# A nanobody against a glyoxalase-family protein

An arginine projects from a helix of the target, offering a positive charge, hydrogen-bond donors and a long stem for hydrophobic packing. Around it lie small alanines, acidic side chains and a loop rich in glycine and proline. The target is a glyoxalase/fosfomycin resistance/dioxygenase domain-containing protein from the Terrabacteria group.

Target sequence: MAFRFEAAFVTISAFNLEEITQFYRQFFQQEPIGAKPHSYVEFYVANLCLGIFRPHESSKEEFARVGKNPMSICLEVSDLDEAIARITALGYAPPGGVIHTPHGREVYAYDPEQNRLILHQSWS

Starting nanobody: QVQLVESGGGLVQAGGSLRLSCVVSGSITDDNVMGWYRQAPGKQRELVAAISMEGNIYYVDSVKGRFTISKDNAKKTVYLQMNSLKPEDTADYFCNLLNVDLPSESVWGQGTQVTVSS

Predicted structure:
Amino acid sequence: MAFRFEAAFVTISAFNLEEITQFYRQFFQQEPIGAKPHSYVEFYVANLCLGIFRPHESSKEEFARVGKNPMSICLEVSDLDEAIARITALGYAPPGGVIHTPHGREVYAYDPEQNRLILHQSWS
Amino acid sequence: QVQLVESGGGLVQAGGSLRLSCVVSGSITDDNVMGWYRQAPGKQRELVAAISMEGNIYYVDSVKGRFTISKDNAKKTVYLQMNSLKPEDTADYFCNLLNVDLPSESVWGQGTQVTVSS
Repeated sequence: MAFRFEAAFVTISAFNLEEITQFYRQFFQQEPIGAKPHSYVEFYVANLCLGIFRPHESSKEEFARVGKNPMSICLEVSDLDEAIARITALGYAPPGGVIHTPHGREVYAYDPEQNRLILHQSWS
Repeated sequence: QVQLVESGGGLVQAGGSLRLSCVVSGSITDDNVMGWYRQAPGKQRELVAAISMEGNIYYVDSVKGRFTISKDNAKKTVYLQMNSLKPEDTADYFCNLLNVDLPSESVWGQGTQVTVSS
């Protein structure tokens, strides 16, 4: 009677799959994994599986970006300043400054499709 | 082997200006980013500004509008023009060369002291 969840992961869409794949390959320092390299790739960073797909033309309007996206990919990093330097080298310097929180420091960065990355370093 | 040599530090009155230089000896690739960091006594080192080989730039909020990072690829030199200096800018300033693909090969300079008197 009851169903169960068999797996969970996050997907994002990208109309330029090659560009966003190259961005995450260099940012994560990982080669992508994908059964369909022209339409779908995966990255495994820490305990997150991130899928990236190119929408079909018939679904173009469904995945067209409209306004600000409330979702974010939060990445805990060991060195925020190095992460900022790295994403700057990739051409996507954070547009805003460092935000100081009770638990550490963070910055909002954006991937080639304007998905928000929250890069956070804890004080631990 | 890559080495970084900073120069241009010194003592300056508040409101004054200094220009730091960092000369890179050795190979630089398009995958590098050059940065200026600073460390005040008793504090952690912090990023001040970074510039990629393609010219993408980041500044920490406390220096925006006052500091300018630039580079001269022919001279393998990165600069930090520091205007409107404040006592809180007092620190050792370090140049850094980061390789995006090989982060463990990051290189630091020895630093140059900047002291801003009130």

Numbering is sequential along each chain, rather than by an antibody scheme. Every structure and outcome here is a computed prediction, not a laboratory measurement.

Initially, the binder's CDR3 loop meets target Arg86 through Leu98 and Val100. Binder Val33 in CDR1 and Ser52 in CDR2 rest on target Ala89, while Asn56 and Tyr58 of CDR2 reach the loop beyond. Framework Leu47 lies against target Asp81 and Ile84. Each candidate modifies the best binder so far, called the reference.

## Candidate 1

With aspartate in place of Asn32, affinity will probably increase. Neither side chain at this CDR1 position contacts the target steadily. Binder Tyr58 gains target Thr88 while some CDR3 packing disappears, leaving no clear explanation. This becomes the reference.

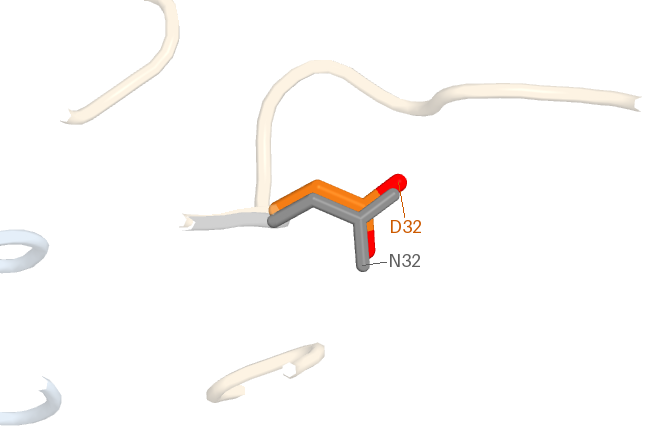
Aspartate in place of Asn32, with the old side chain gray, the new one orange, and no target residue (blue in other close-ups) near enough to draw. These views use one predicted model apiece and draw its polar contacts as dashes; some don't hold up in repeat predictions, and the text doesn't count them.

## Candidate 2

Relative to the reference, histidine in place of Val100 and leucine in place of Asp101 make the predicted interaction much weaker. Histidine still packs on target Arg86, but the backbone hydrogen bond switches there from target Gln29. Leucine loses aspartate's hydrogen bond to target Gln26, and binder Val33 and Leu98 lose packing. CDR3 may fit poorly, and the reference stays.

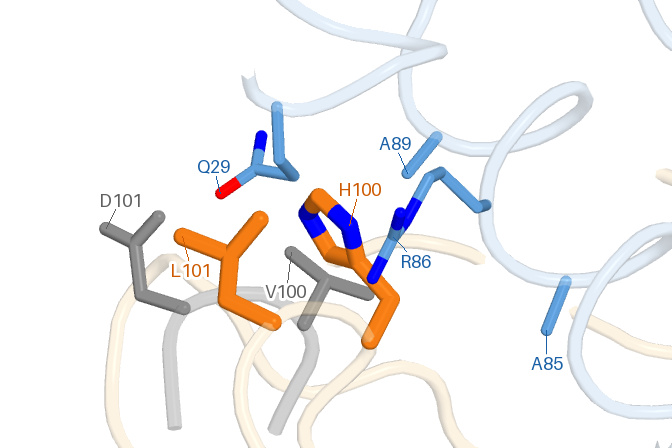
Histidine in place of Val100 and leucine in place of Asp101 near target Gln29, Arg86 and Ala89, with the old binder laid onto the new pose.

## Candidate 3

For the variant with asparagine in place of Asp32, aspartate in place of Leu102 and aspartate in place of Ser106, predicted binding strength shrinks. In CDR3, Asp106 forms a salt bridge with target Arg86 but also approaches the like charge of target Glu82. Repulsion may offset the attraction, although undoing the earlier gain at position 32 could also explain the decline.

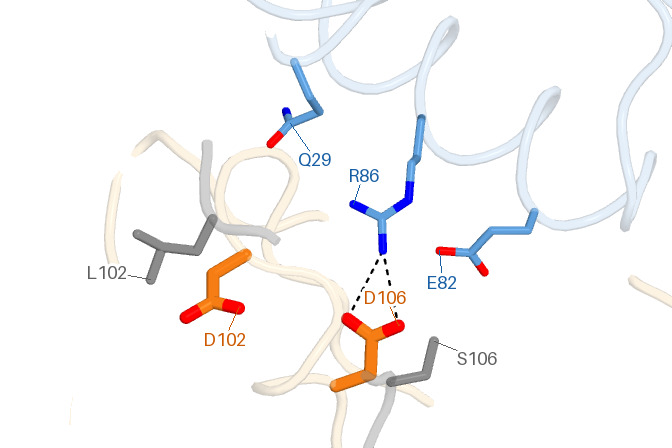
Aspartates in place of Leu102 and Ser106, with target Gln29, Glu82 and Arg86.

## Candidate 4

Grafting arginine in place of Asn56 and threonine in place of Ile57 onto the reference greatly loosens its predicted grip. No reliable binding arrangement emerges. Asn56 ordinarily lies against target Thr88 and Gly91, where a long, charged side chain may fit badly, but the change at the peripheral Ile57 could contribute.

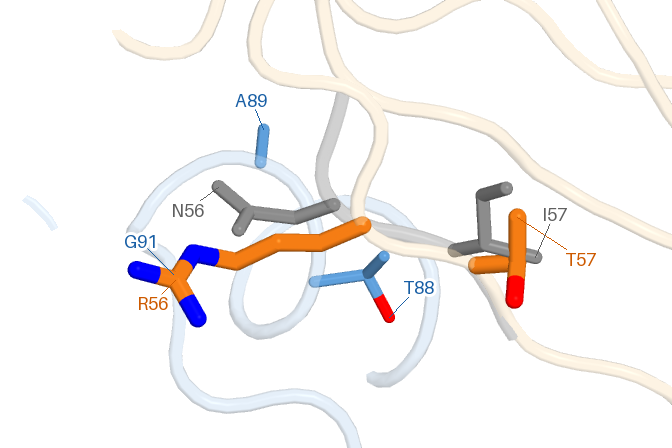
Arginine in place of Asn56 and threonine in place of Ile57, with target Thr88, Ala89 and Gly91.

## Candidate 5

With asparagine in place of Asp30 and serine in place of Pro103, affinity will probably increase. Position 30 in CDR1 stays off the interface, and serine gives up proline's marginal contact with target Gln29. The contacts do not account for the gain. Both substitutions join the reference.

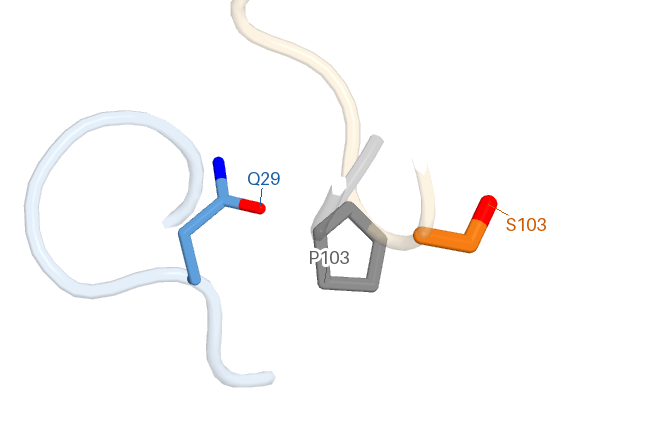
Serine in place of Pro103, beside target Gln29.

## Candidate 6

Asparagine in place of Ser52, phenylalanine in place of Tyr58 and phenylalanine in place of Leu98 make the modelled interaction much weaker. Asn52 adds hydrogen bonding to the backbone of target Thr88 and Ala89. However, Phe58 loses target Thr88 and Phe98 loses target Glu82. New hydrogen bonds evidently do not guarantee a better design.

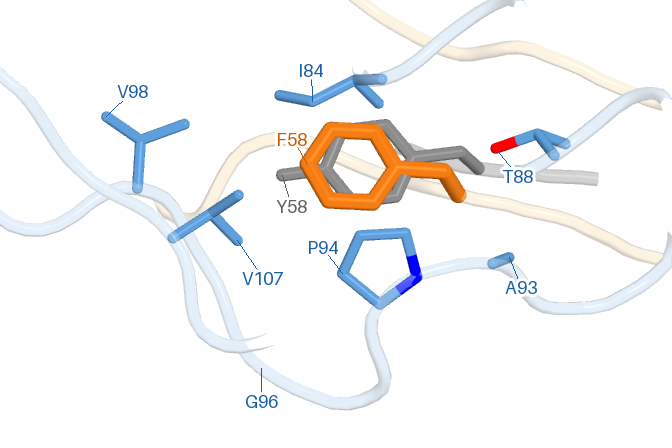
Phenylalanine in place of Tyr58, with target residues including Ile84, Thr88 and Pro94.

## Candidate 7

For threonine in place of Val33 together with phenylalanine in place of Leu98, predicted binding strength shrinks sharply. Threonine, similar in shape but more polar, keeps target Ala89 and loses Ala85. Phe98 trades target Glu82 for Ala85, and binder Val100 leaves target Arg86. The helix may prefer the original aliphatic pair.

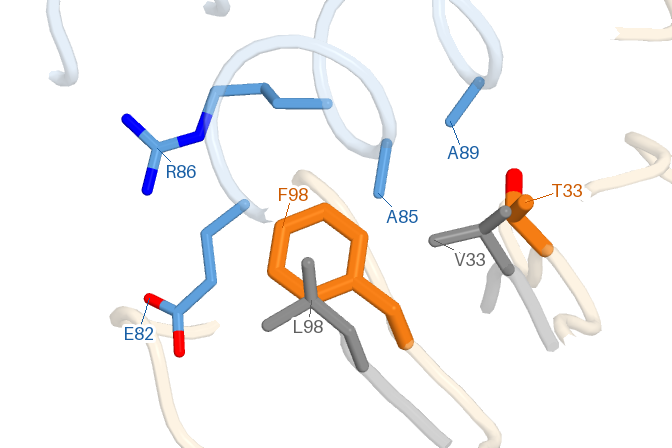
Threonine in place of Val33 and phenylalanine in place of Leu98, with target Glu82, Ala85, Arg86 and Ala89.

## Candidate 8

Introducing glycine in place of Ser52 and glycine in place of Leu98 greatly loosens the predicted grip. Gly52 only grazes target Thr88 and Ala89, and Gly98 abandons target Glu82 and Arg86. Removing both side chains probably leaves gaps along the helix.

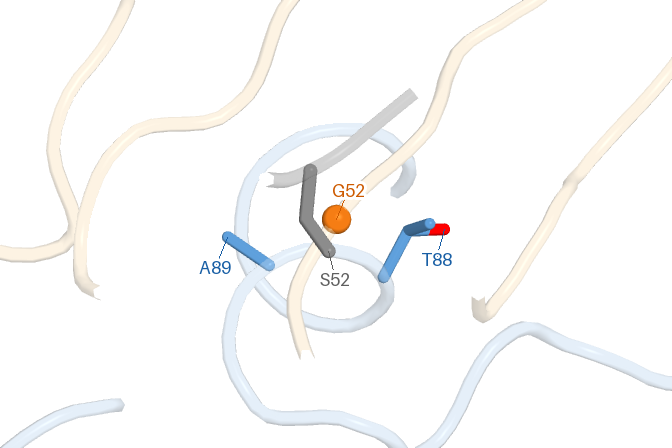
Glycine in place of Ser52, with target Thr88 and Ala89.

## Candidate 9

With isoleucine in place of Ser52, isoleucine in place of Leu98 and methionine in place of Leu102, affinity will probably fall steeply. The complex cannot be placed with confidence. Isoleucine branches close to the backbone and may crowd the helix at either position, but no single cause can be assigned.

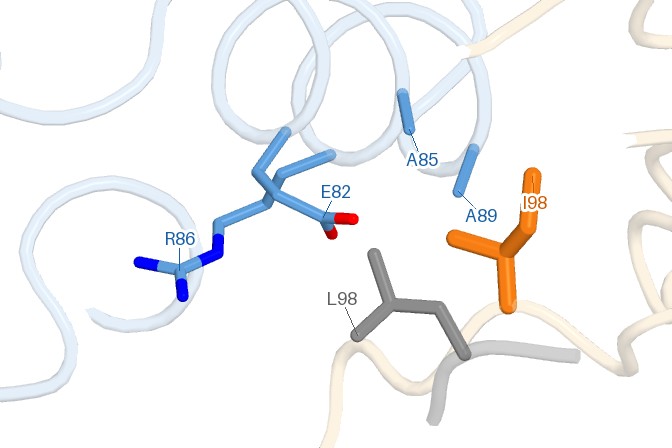
Isoleucine in place of Leu98, with target Glu82, Ala85, Arg86 and Ala89.

## Candidate 10

Relative to the reference, glycine in place of Ser52 alone makes the predicted interaction weaker. Packing on target Ala89 fades, binder Val33 loses target Ala85, and binder Val100 no longer packs on target Arg86. Serine thus appears to help seat the helix. The larger drop in candidate 8 suggests that Leu98 contributes too.

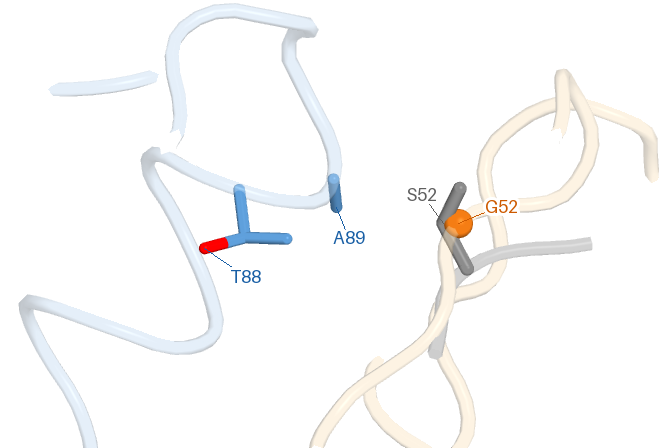
Glycine in place of Ser52, facing target Thr88 and Ala89.

## Candidate 11

For the variant with histidine in place of Asn56, threonine in place of Ile57 and valine in place of Leu98, expected binding strength shrinks greatly. The docking is too uncertain to yield contacts. Valine may fall short of target Glu82 and Arg86, yet this candidate also shares Thr57 and an enlarged position 56 with candidate 4.

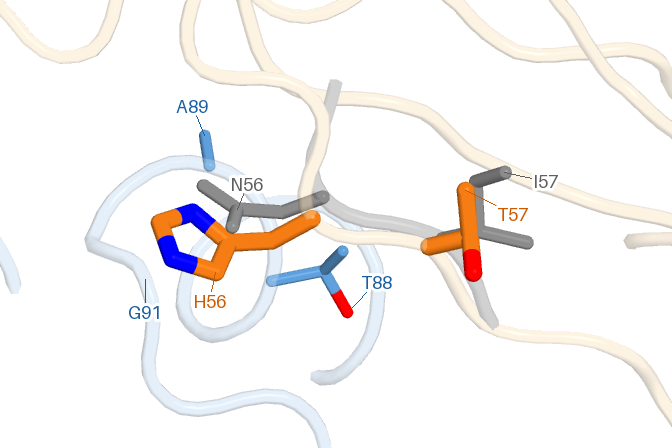
Histidine in place of Asn56 and threonine in place of Ile57, with target Thr88, Ala89 and Gly91.

## Candidate 12

Grafting on arginine in place of Asn56 and methionine in place of Tyr58 greatly loosens the predicted grip. Again there is no dependable pose. Flexible methionine may poorly replace the ring lying on target Ile84, Thr88 and Pro94, though Arg56 is equally suspect.

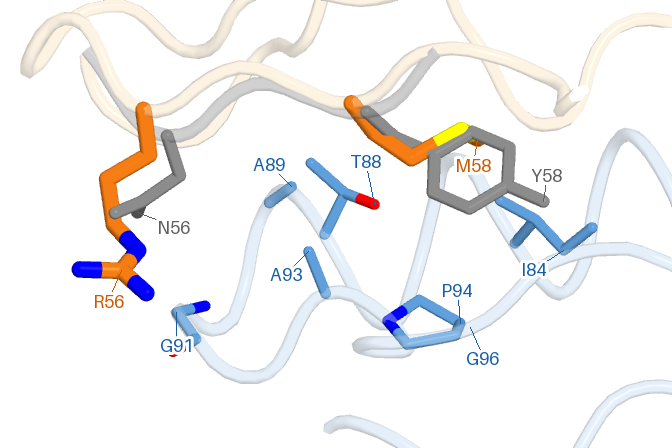
Arginine in place of Asn56 and methionine in place of Tyr58, laid onto the earlier pose near target Ile84, Thr88, Gly91 and Pro94.

## Candidate 13

With glycine in place of Tyr58, affinity will probably decrease sharply. Packing on target Ile84, Thr88 and Pro94 gives way to glancing contact with the helix, and the binder adopts a different pose. This lone substitution suggests that the ring anchors the complex.

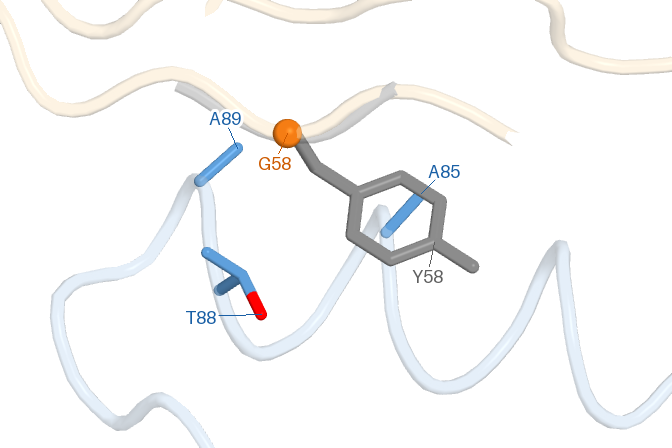
Glycine in place of Tyr58 near target Ala85, Thr88 and Ala89, with the old binder laid onto the new pose.

## Candidate 14

Alanine in place of Val33 and arginine in place of Tyr58 make the predicted interaction much weaker. No convincing complex results. Alanine offers less surface to target Ala85 and Ala89, and arginine brings charge to a largely nonpolar patch, so either could be responsible.

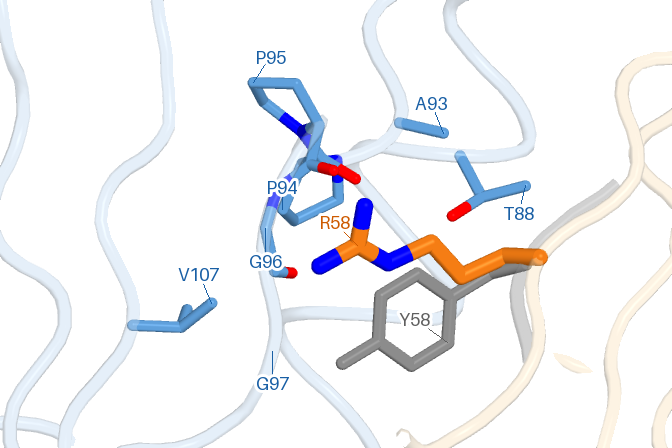
Arginine in place of Tyr58, laid onto the earlier pose near target Thr88, Ala93 and Pro94.

## Candidate 15

For the variant with alanine in place of Asp31, glutamine in place of Glu54 and tryptophan in place of Tyr58, predicted binding strength grows. Tryptophan keeps target Ile84, Thr88 and Pro94 and extends to Ala93 and Val98. Binder Ala31 makes no steady contact, and Gln54 only brushes target Ala89. The broader ring is a plausible cause, but it is not tested alone, and removing negative charge could matter. All three substitutions join the reference.

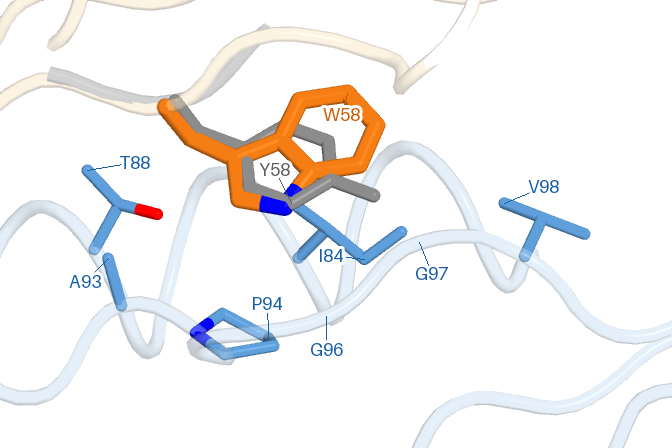
Tryptophan in place of Tyr58, with target residues including Ile84, Thr88, Ala93, Pro94 and Val98.

## Candidate 16

Introducing proline in place of Asn56, leucine in place of Ile57 and glutamate in place of Asp101 loosens the predicted grip. Proline keeps target Gly91 but loses Thr88, while the other two positions remain peripheral. Binder Leu102 also loses its backbone hydrogen bond to target Arg86. Either loss may contribute.

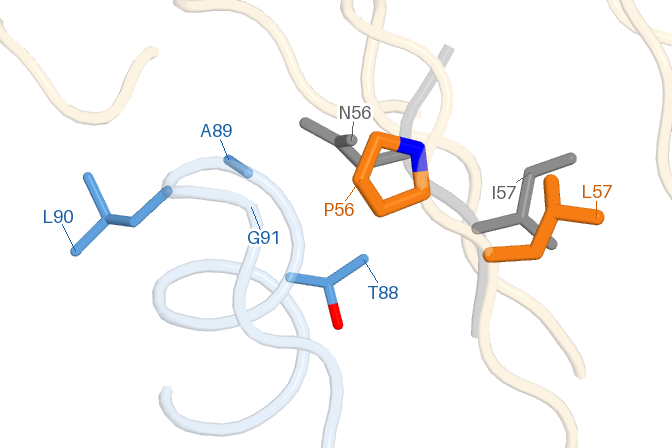
Proline in place of Asn56 and leucine in place of Ile57, with target Thr88, Ala89, Leu90 and Gly91.

## Candidate 17

With tyrosine in place of Asn99, affinity will probably decrease. Asparagine only skims target Arg86, and tyrosine finds no steady partner. Some contacts appear elsewhere, but binder Tyr37, Asn56 and Leu98 lose target Asp81, Thr88 and Glu82, respectively. The effect seems indirect, perhaps through the shape of CDR3.

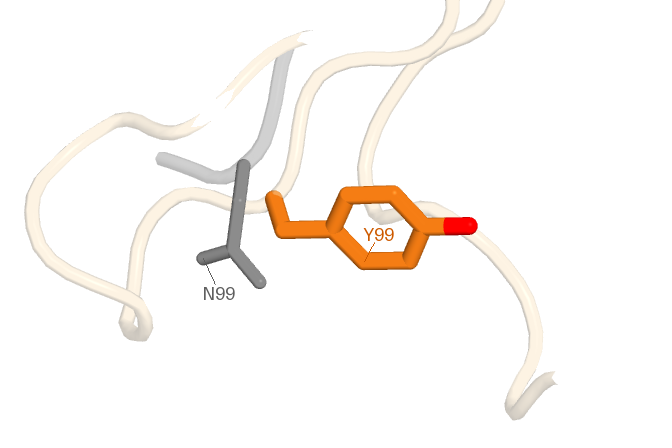
Tyrosine in place of Asn99, with no target residue near enough to draw.

## What the predictions favor

Candidate 15 is the best overall, with a confidently modelled interface and much stronger predicted binding than the start. It carries Asn30, Ala31, Asp32, Gln54, Trp58 and Ser103.

Final nanobody: QVQLVESGGGLVQAGGSLRLSCVVSGSITNADVMGWYRQAPGKQRELVAAISMQGNIWYVDSVKGRFTISKDNAKKTVYLQMNSLKPEDTADYFCNLLNVDLSSESVWGQGTQVTVSS

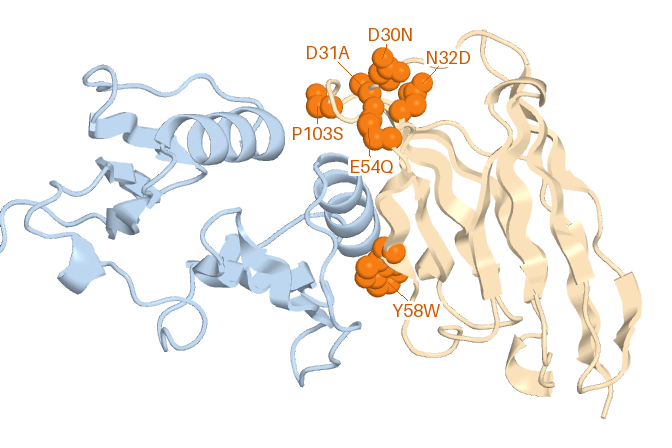
The final complex, with the target pale blue, the binder pale orange and the side chains that differ from the start as orange spheres.

The predictions favor a large aromatic side chain at binder position 58, with tryptophan spanning target Ile84, Thr88, Ala93, Pro94 and Val98. Along the helix they favor compact Val33 and Ser52 against the target's alanines, Asn56 against target Thr88 and Gly91, and Leu98 against target Glu82 and Arg86. Binder Val100 and Leu102 supply backbone hydrogen bonds to target Gln29 and Arg86. Framework Tyr37 and Leu47 cover target Asp81, though neither is varied.

The clearest things to avoid, each tested alone, are glycine at binder position 52 or 58 and tyrosine at 99. Combined substitutions also caution against enlarging Ser52 or Asn56, reshaping Leu98, and aiming an acidic side chain at target Arg86 where it also meets Glu82.